# An antibody against a bacterial plasmid stabilization protein

A phenylalanine is the only aromatic residue in the site we are looking at, a largely helical surface of a bacterial plasmid stabilization protein. Around it lie aliphatic side chains, with polar and acidic ones beyond.

Our target: MKFIIRSTARQDILNQFIYLIDQGVPNVASRFVDAVDETISRLTKQPNIGMPKKLKNPRLQGIRKWPVKGFEVVWIYYLVTKDALRVIRVLHGKRDINRILDSERD

Our starting antibody Fv: VH: DVQLVESGGGLVQPGGSRKLSCAASGFSFSNYGMHWVRQAPEKGLEWVAYINRKGDKKYYADTVKGRFTISRDNPKNTLFLQMTSLRSEDTAMYYCARLEIDPEVLQLPMDVWGAGTTVTVSS VL: DIQLTQSPASLAVSLGQRVTISCRASESLTLRNGAGLQWYQQKPGQPPKLLIYAASILQSGVPARFSGSGSGTDFSLNIHPVEEDDIAMYFCQQLWYIEATFGGGTKLEIK

The predicted pose of the binder on its target:
Amino acid sequence: MKFIIRSTARQDILNQFIYLIDQGVPNVASRFVDAVDETISRLTKQPNIGMPKKLKNPRLQGIRKWPVKGFEVVWIYYLVTKDALRVIRVLHGKRDINRILDSERD
Amino acid sequence: DVQLVESGGGLVQPGGSRKLSCAASGFSFSNYGMHWVRQAPEKGLEWVAYINRKGDKKYYADTVKGRFTISRDNPKNTLFLQMTSLRSEDTAMYYCARLEIDPEVLQLPMDVWGAGTTVTVSS
Amino acid sequence: DIQLTQSPASLAVSLGQRVTISCRASESLTLRNGAGLQWYQQKPGQPPKLLIYAASILQSGVPARFSGSGSGTDFSLNIHPVEEDDIAMYFCQQLWYIEATFGGGTKLEIK
Repeated sequence: MKFIIRSTARQDILNQFIYLIDQGVPNVASRFVDAVDETISRLTKQPNIGMPKKLKNPRLQGIRKWPVKGFEVVWIYYLVTKDALRVIRVLHGKRDINRILDSERD
Repeated sequence: DVQLVESGGGLVQPGGSRKLSCAASGFSFSNYGMHWVRQAPEKGLEWVAYINRKGDKKYYADTVKGRFTISRDNPKNTLFLQMTSLRSEDTAMYYCARLEIDPEVLQLPMDVWGAGTTVTVSS
Repeated sequence: DIQLTQSPASLAVSLGQRVTISCRASESLTLRNGAGLQWYQQKPGQPPKLLIYAASILQSGVPARFSGSGSGTDFSLNIHPVEEDDIAMYFCQQLWYIEATFGGGTKLEIK
């Protein structure tokens, strides 16, 4: 199936990349981007392996989460539609995930 | 105009100290990590030090570790290199350079360099 | 720690000819989003100027007669046609680690 990365998820990926550069580990930053791409590729082939996440936000009913391979503190939050895998956010697990996603708009 | 201007070079005796400055203008200095790179006369380029945006991560070449300290003053848009225990092999042109991050390809060149300031360590 | 070996150390060519400068890395620099290798030009009495980043992406304002290629450990800078303005030193650089390294440089002269 095809995938769509929302602009907010693209910004999440960029912010994590910039954070890793700023920690002085550009090699790790590059591996993180590769790992996100590989994990999304896997999810397009097996979209139901992600864990369902219960939220109050009705716009995100059916959202699933799956960890980034090799960066398991970072999670991909995604919806599966008829035609595509939609990457909604890419968030560090220490953040207040429910608050972030319950306030999410399309 | 994006610009970096180094200052503080000059003649110094072995074992001496010197503090270099790099004044930034034309961009949001606090959003960029910064490098020092040096070039001995008629030699190649040698990386010296890096400091991240906040100034809480610092990295040094083995050749200067323990003798040089990189720092920044973000409100004043200024990067510093404090040099101590100077040796003749520290004689070089010292450049500051900005670390850019291309957000579309996620790559990081040193895209802007200053004109350099010369440090000469002579007995 | 990544070592970069440039060749040749110097060369002289006629105006209009093609120049190829090699950079070999001691470790692979290849990424999904390109390679962590840059090229810089340094004219006499001037600071280095970025020419190419990610092995092949031309910096804004750099003439199209400059190009970069390569992957893994083997990279090249090409200049065609060579113009008098191209008299300079050329350096490759990796920033795979924040502890950057530079190649030894290549001096280009016009016959």

All structures and outcomes here are computed by structure prediction, with nothing measured at the bench. Antibody residues are marked HC (heavy chain) or LC (light chain), and unmarked residues are the target's. Numbering is sequential along each chain. We compare each mutant with the template, the best design so far.

## LC Arg32 to Lys, LC Ile98 to Asn

LC Arg32 rests against Asp37, and LC Ile98 against Gly24 and Pro26. Predicted binding is greatly reduced, and the complex cannot be modelled reliably. An amide may suit that nonpolar turn poorly, but either replacement could be responsible.

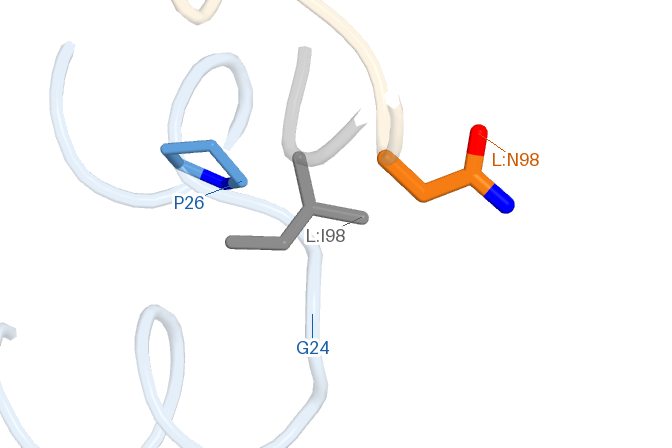
LC Ile98 to Asn, overlaid on the template's pose by Gly24 and Pro26, with the old side chain gray, the new orange and the target blue. These views use one predicted model apiece and draw its polar contacts as dashes; the description keeps to bonds found in a majority of the models.

## LC Tyr97 to Ser

In CDR-L3, this tyrosine lies against Asn27. The mutant is a far poorer predicted binder, with no dependable pose. Serine probably offers too little nonpolar bulk.

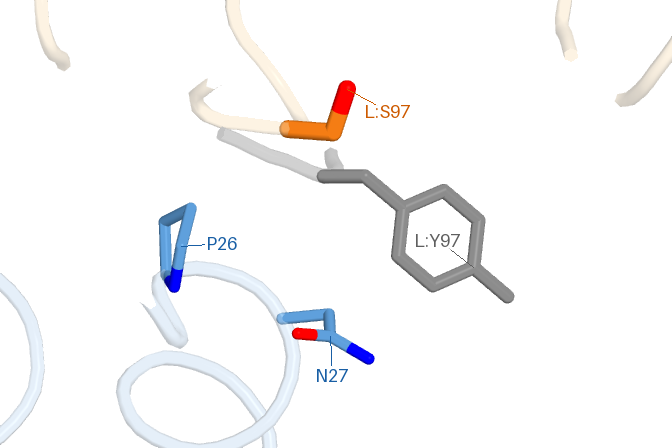
LC Tyr97 to Ser, near Pro26 and Asn27.

## HC Tyr50 to Gln, HC Asn52 to Tyr

In CDR-H2, HC Tyr50 grazes Ile21 and Asp22, while HC Asn52 hydrogen-bonds to the Asp22 backbone. The pair underperforms badly in silico, leaving the placement uncertain. Moving the ring may crowd Asp22.

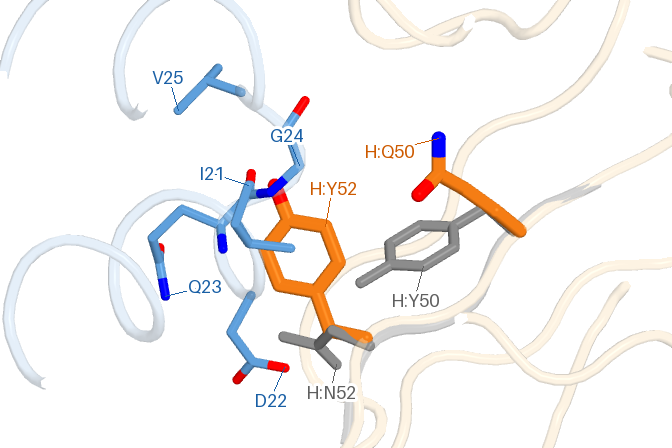
HC Tyr50 to Gln and HC Asn52 to Tyr, overlaid on the template's pose along Ile21 to Val25.

## HC Tyr59 to Asp, LC Tyr97 to Asp

HC Tyr59 hydrogen-bonds to the Gln23 backbone and covers Gly24; LC Tyr97 meets Asn27. Predicted binding is sharply reduced, and no trustworthy pose emerges. Trading rings for charges could hurt at either position.

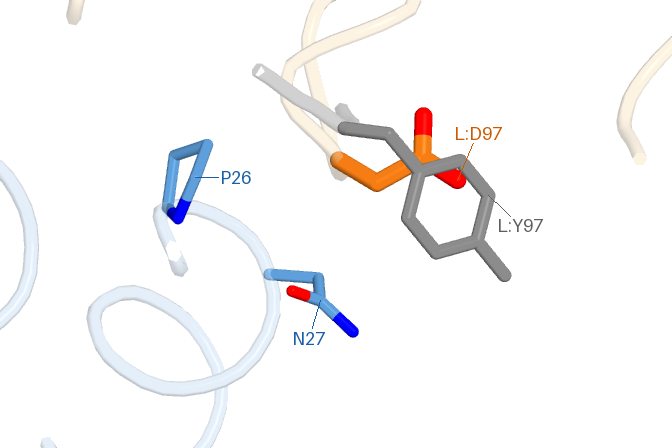
LC Tyr97 to Asp, beside Pro26 and Asn27.

## LC Tyr97 to Asp

Now we replace only the tyrosine at Asn27. This too is a much poorer predicted binder without a reliable pose, so one replacement suffices for a large loss. As with serine, a short polar side chain seems inadequate.

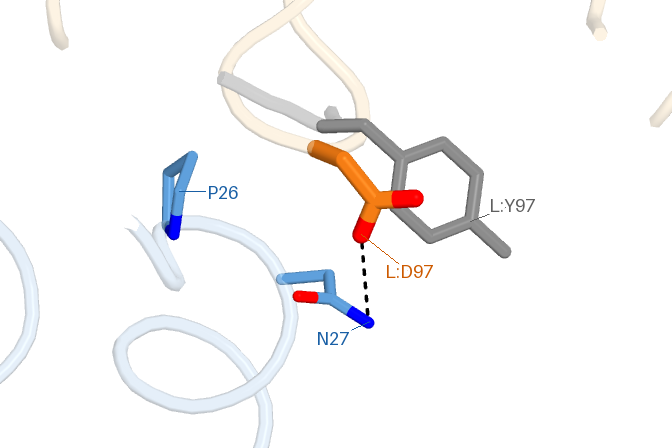
LC Tyr97 to Asp, with Pro26 and Asn27.

## HC Asn52 to Leu, LC Leu31 to Tyr

HC Asn52 bonds to the Asp22 backbone, and LC Leu31 touches Ser30. The mutant underperforms heavily in silico, its pose unresolved. Leucine cannot make that side-chain hydrogen bond, though the tyrosine may also be at fault.

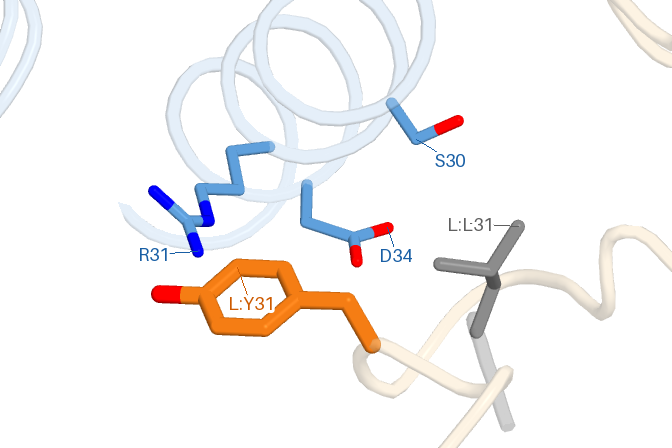
LC Leu31 to Tyr, near Ser30, Arg31 and Asp34.

## HC Tyr50 to His, LC Asn33 to Gly

HC Tyr50 only brushes Ile21 and Asp22, as LC Asn33 does Asp34. Predicted binding is severely reduced, with no credible pose. Such faint contacts don't explain the loss; perhaps loop shape is disturbed.

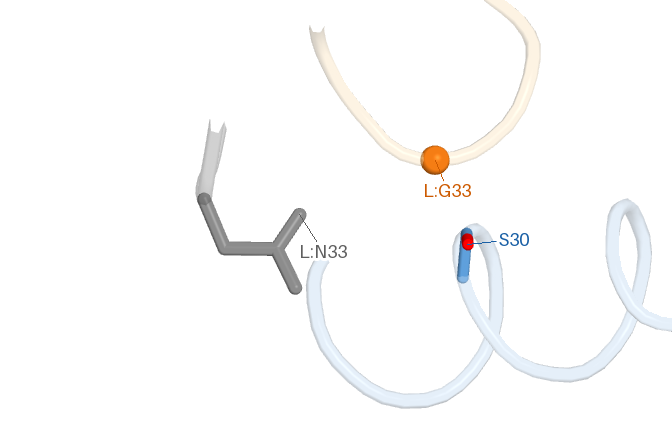
LC Asn33 to Gly, overlaid on the template's pose near Ser30.

## LC Trp96 to Leu

This tryptophan leans on Asn27 and Ser30, and its backbone hydrogen-bonds to that of Asn27. The mutant is a poorer predicted binder. Leucine just skims Pro26 and Asn27, and the backbone bond is gone. That loss likely outweighs a new salt bridge from LC Arg32 to Asp37.

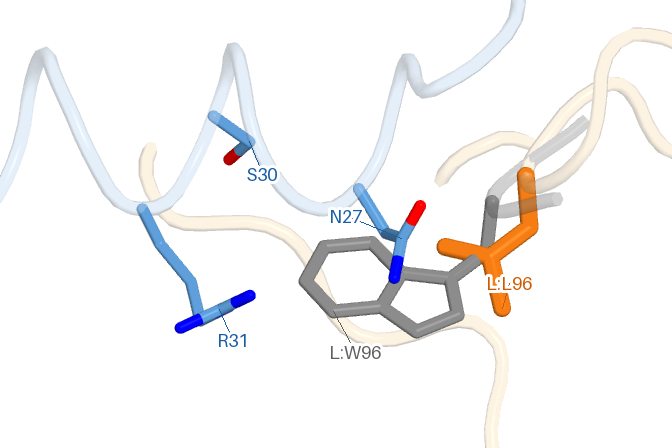
LC Trp96 to Leu, by Asn27, Ser30 and Arg31.

## HC Leu106 to Tyr, LC Leu31 to Phe

HC Leu106, in CDR-H3, contacts Phe17 and Val33; LC Leu31, in CDR-L1, contacts Ser30. The pair outperforms the template in silico and takes its place.

Both rings keep those contacts, with HC Tyr106 adding Ile13 and Leu14, and LC Phe31 adding Asp34. LC Arg32 gains a salt bridge to Asp37, while HC Ile101 leaves Ile18. Fuller coverage of the hydrophobic helix face plausibly helps, but we cannot divide the credit.

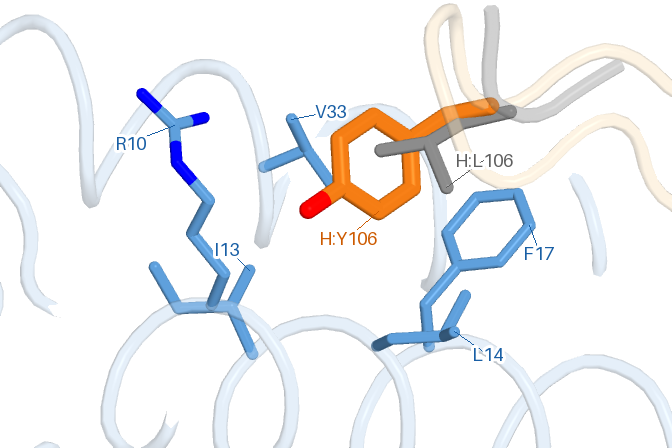
HC Leu106 to Tyr, among Arg10, Ile13, Leu14, Phe17 and Val33.

## HC Lys57 to Arg, LC Ala35 to Val

HC Lys57 lies against Gln23, while LC Ala35 has no lasting target contact. Predicted binding is reduced. The arginine adds a hydrogen bond to Gln23, and the valine makes no steady contact either. Some packing is gained elsewhere, but HC Tyr106 loses Ile13. These mixed changes give no clear explanation.

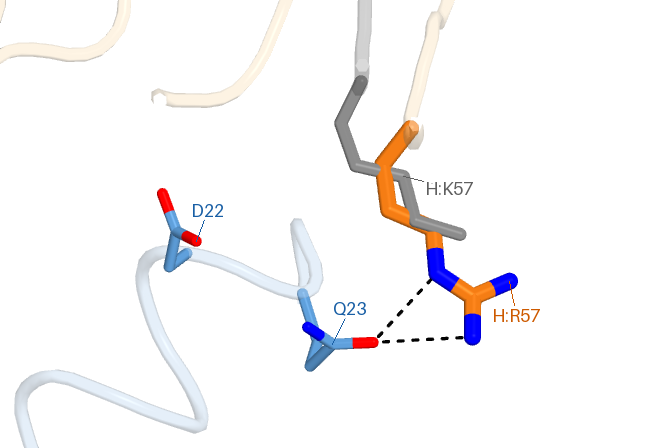
HC Lys57 to Arg, beside Asp22 and Gln23.

## HC Lys57 to Tyr, HC Tyr106 to Leu

HC Lys57 touches Gln23, and HC Tyr106 spans Ile13, Leu14, Phe17 and Val33. We get a far poorer predicted binder that cannot be placed reliably. Leucine allowed a pose in the starting design, which casts some suspicion on HC Tyr57.

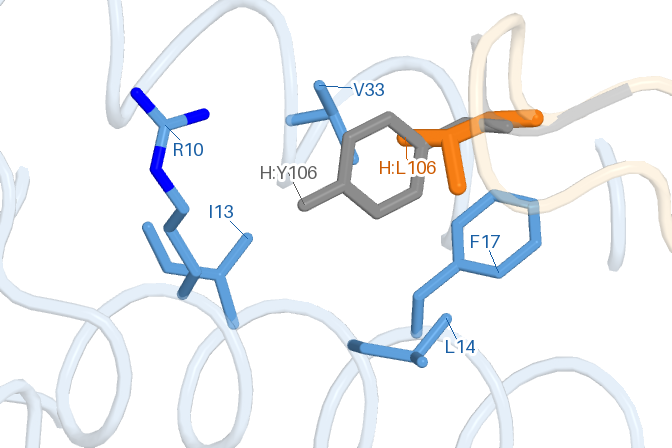
HC Tyr106 to Leu, facing Arg10, Ile13, Leu14, Phe17 and Val33.

## HC Lys57 to Tyr, HC Tyr106 to Met

The same contacts, at Gln23 and around Phe17, are in play. Again predicted binding is greatly reduced and the pose uncertain. Both mutants put a ring at HC 57 and remove one at HC 106, so the causes remain entangled.

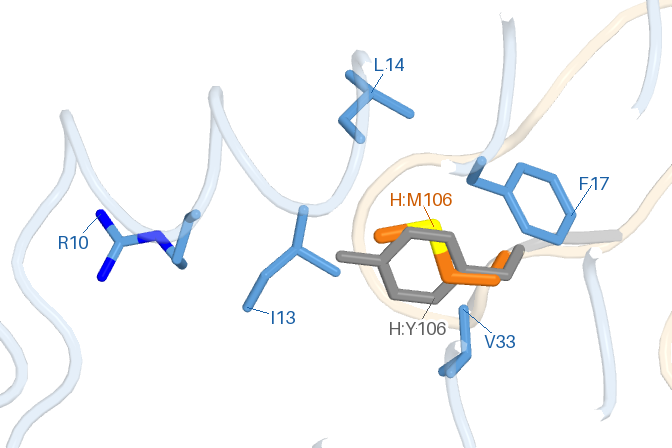
HC Tyr106 to Met, facing Arg10, Ile13, Leu14, Phe17 and Val33.

## HC Leu108 to Ile, LC Trp96 to Lys

HC Leu108 touches Phe17 and Ile21. LC Trp96 holds the Asn27 backbone bond and now meets Asn27, Ser30 and Arg31. This better predicted binder becomes the template.

HC Ile108 adds Pro26, HC Leu99 reaches Ile21, and HC Ile101 regains Ile18. LC Lys96 gives up the ring's packing but, unlike leucine, keeps the backbone bond. That bond may matter more than the ring, although neither replacement is tested alone.

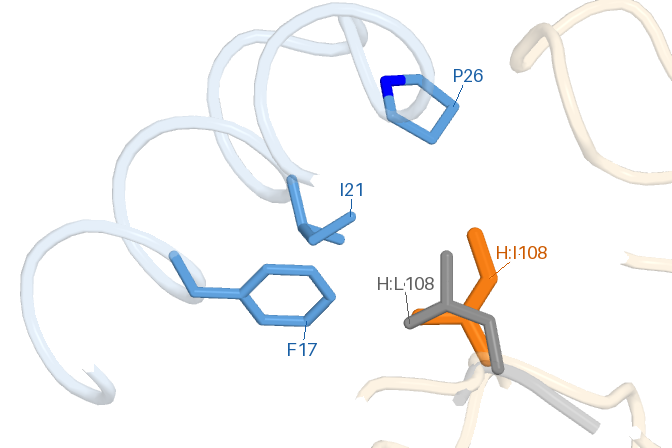
HC Leu108 to Ile, against Phe17, Ile21 and Pro26.

## HC Arg53 to Asn, HC Tyr106 to Asp

HC Arg53 holds Asp22 through a salt bridge and a backbone hydrogen bond; HC Tyr106 covers the patch around Phe17. The mutant underperforms by a wide margin in silico, with no convincing pose. Losing the charge pair and putting a carboxylate on a hydrophobic patch are both plausible causes.

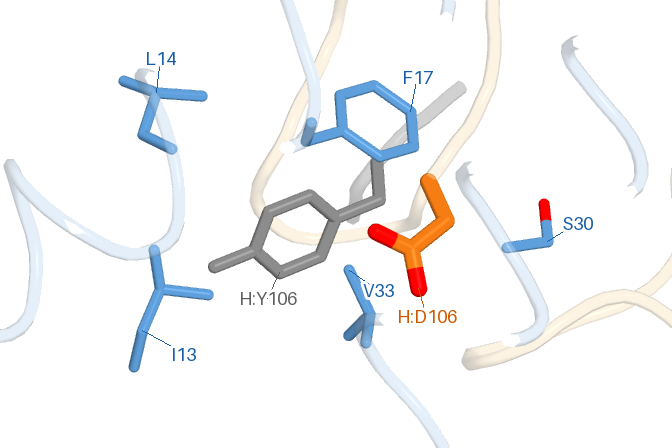
HC Tyr106 to Asp, overlaid on the template's pose near Ile13, Leu14, Phe17, Ser30 and Val33.

## HC Pro109 to Arg

This CDR-H3 proline has no steady target contact. Predicted binding is improved, and we carry the replacement forward.

Arginine has no steady contact either, but other residues shift. HC Tyr50 takes over the Asp22 backbone bond from HC Asn52, and LC Phe31 gains Phe17 and Pro26. HC Leu99 leaves Ile21, and HC Ile108 leaves Phe17. The effect is presumably indirect, perhaps because the loop can resettle without proline's constraint.

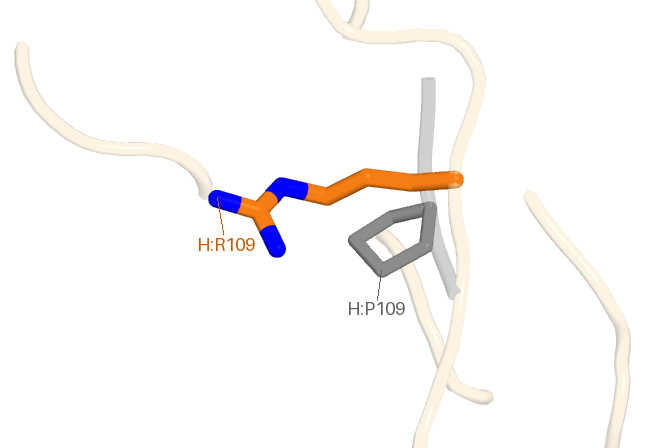
HC Pro109 to Arg, with no target residue near enough to draw.

## HC Arg53 to His

Here we change only the arginine paired with Asp22. The mutant underperforms in silico. Histidine keeps the packing and backbone bond and makes another hydrogen bond to Asp22, but the salt bridge disappears. A mostly neutral ring seems a poor substitute for a positive charge.

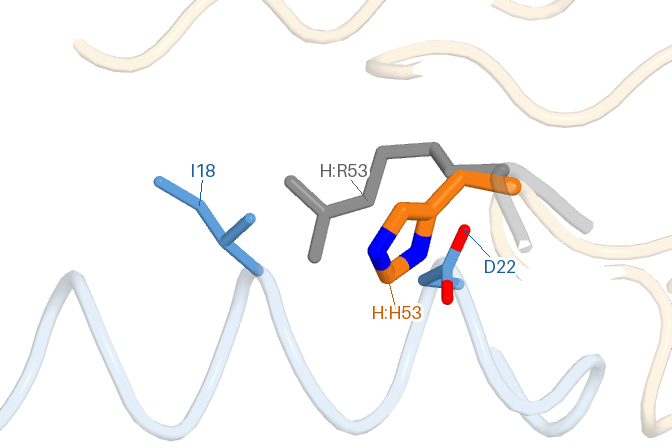
HC Arg53 to His, near Ile18 and Asp22.

## HC Tyr59 to Trp, LC Tyr97 to Ile

HC Tyr59 bonds to the Gln23 backbone and lies over Gln23 and Gly24; LC Tyr97 touches Asn27. Predicted binding is essentially unchanged, so the template stays.

Tryptophan keeps the bond while covering Gly24 and Val25, and isoleucine still meets Asn27. At least in this pairing, nonpolar bulk without a ring appears sufficient at LC 97.

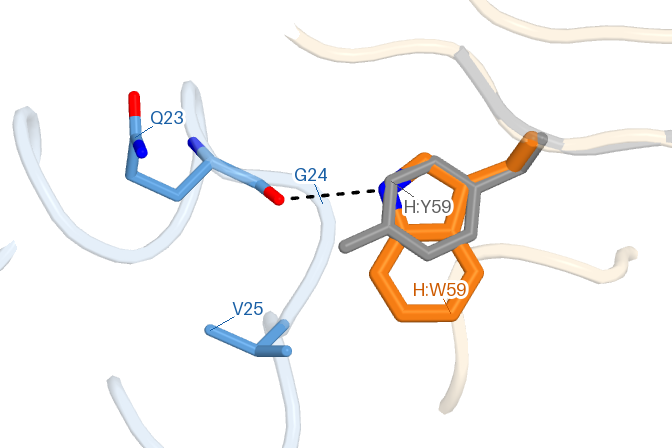
HC Tyr59 to Trp, along Gln23, Gly24 and Val25.

## HC Pro103 to Met

This proline sits against Leu14. The mutant performs about equally in silico and is not kept. Methionine extends to Ile18 too, but HC Ile101 already covers that residue, which may be why it adds nothing.

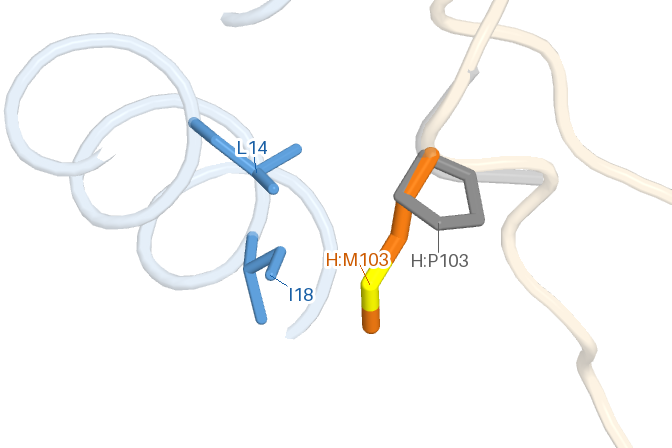
HC Pro103 to Met, beside Leu14 and Ile18.

## What this target wants

Our best design combines HC Tyr106, HC Ile108, HC Arg109, LC Phe31 and LC Lys96. It is a far better predicted binder than the start, with a confidently modelled interface.

Its sequence: VH: DVQLVESGGGLVQPGGSRKLSCAASGFSFSNYGMHWVRQAPEKGLEWVAYINRKGDKKYYADTVKGRFTISRDNPKNTLFLQMTSLRSEDTAMYYCARLEIDPEVYQIRMDVWGAGTTVTVSS VL: DIQLTQSPASLAVSLGQRVTISCRASESLTFRNGAGLQWYQQKPGQPPKLLIYAASILQSGVPARFSGSGSGTDFSLNIHPVEEDDIAMYFCQQLKYIEATFGGGTKLEIK

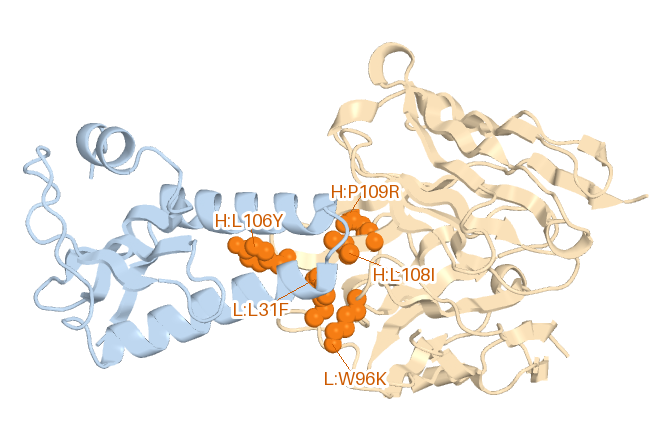
The final complex, with the target pale blue, the antibody pale orange and the changed side chains as orange spheres.

The predictions favor broad hydrophobic cover around Phe17: rings at HC 106 and LC 31, and branched aliphatics at HC 101 and HC 108 against Ile21. At the acidic edges they favor arginines, with HC Arg53 at Asp22 and LC Arg32 at Asp34 and Asp37, though only the former is tested alone.

Along the turn, the favored pattern is backbone recognition: HC Tyr50 bonds to Asp22, an aromatic donor at HC 59 to Gln23, and the LC 96 main chain to Asn27. Nonpolar bulk at LC 97 and LC 98 completes it. Away from the contacts, arginine is preferred to proline at HC 109.

The predictions argue against short polar residues at LC 97, leucine at LC 96, and losing the charge at HC 53. Replacing HC Tyr50, HC Asn52, HC Lys57 or HC Tyr106 also looks risky, although that evidence comes entirely from paired replacements.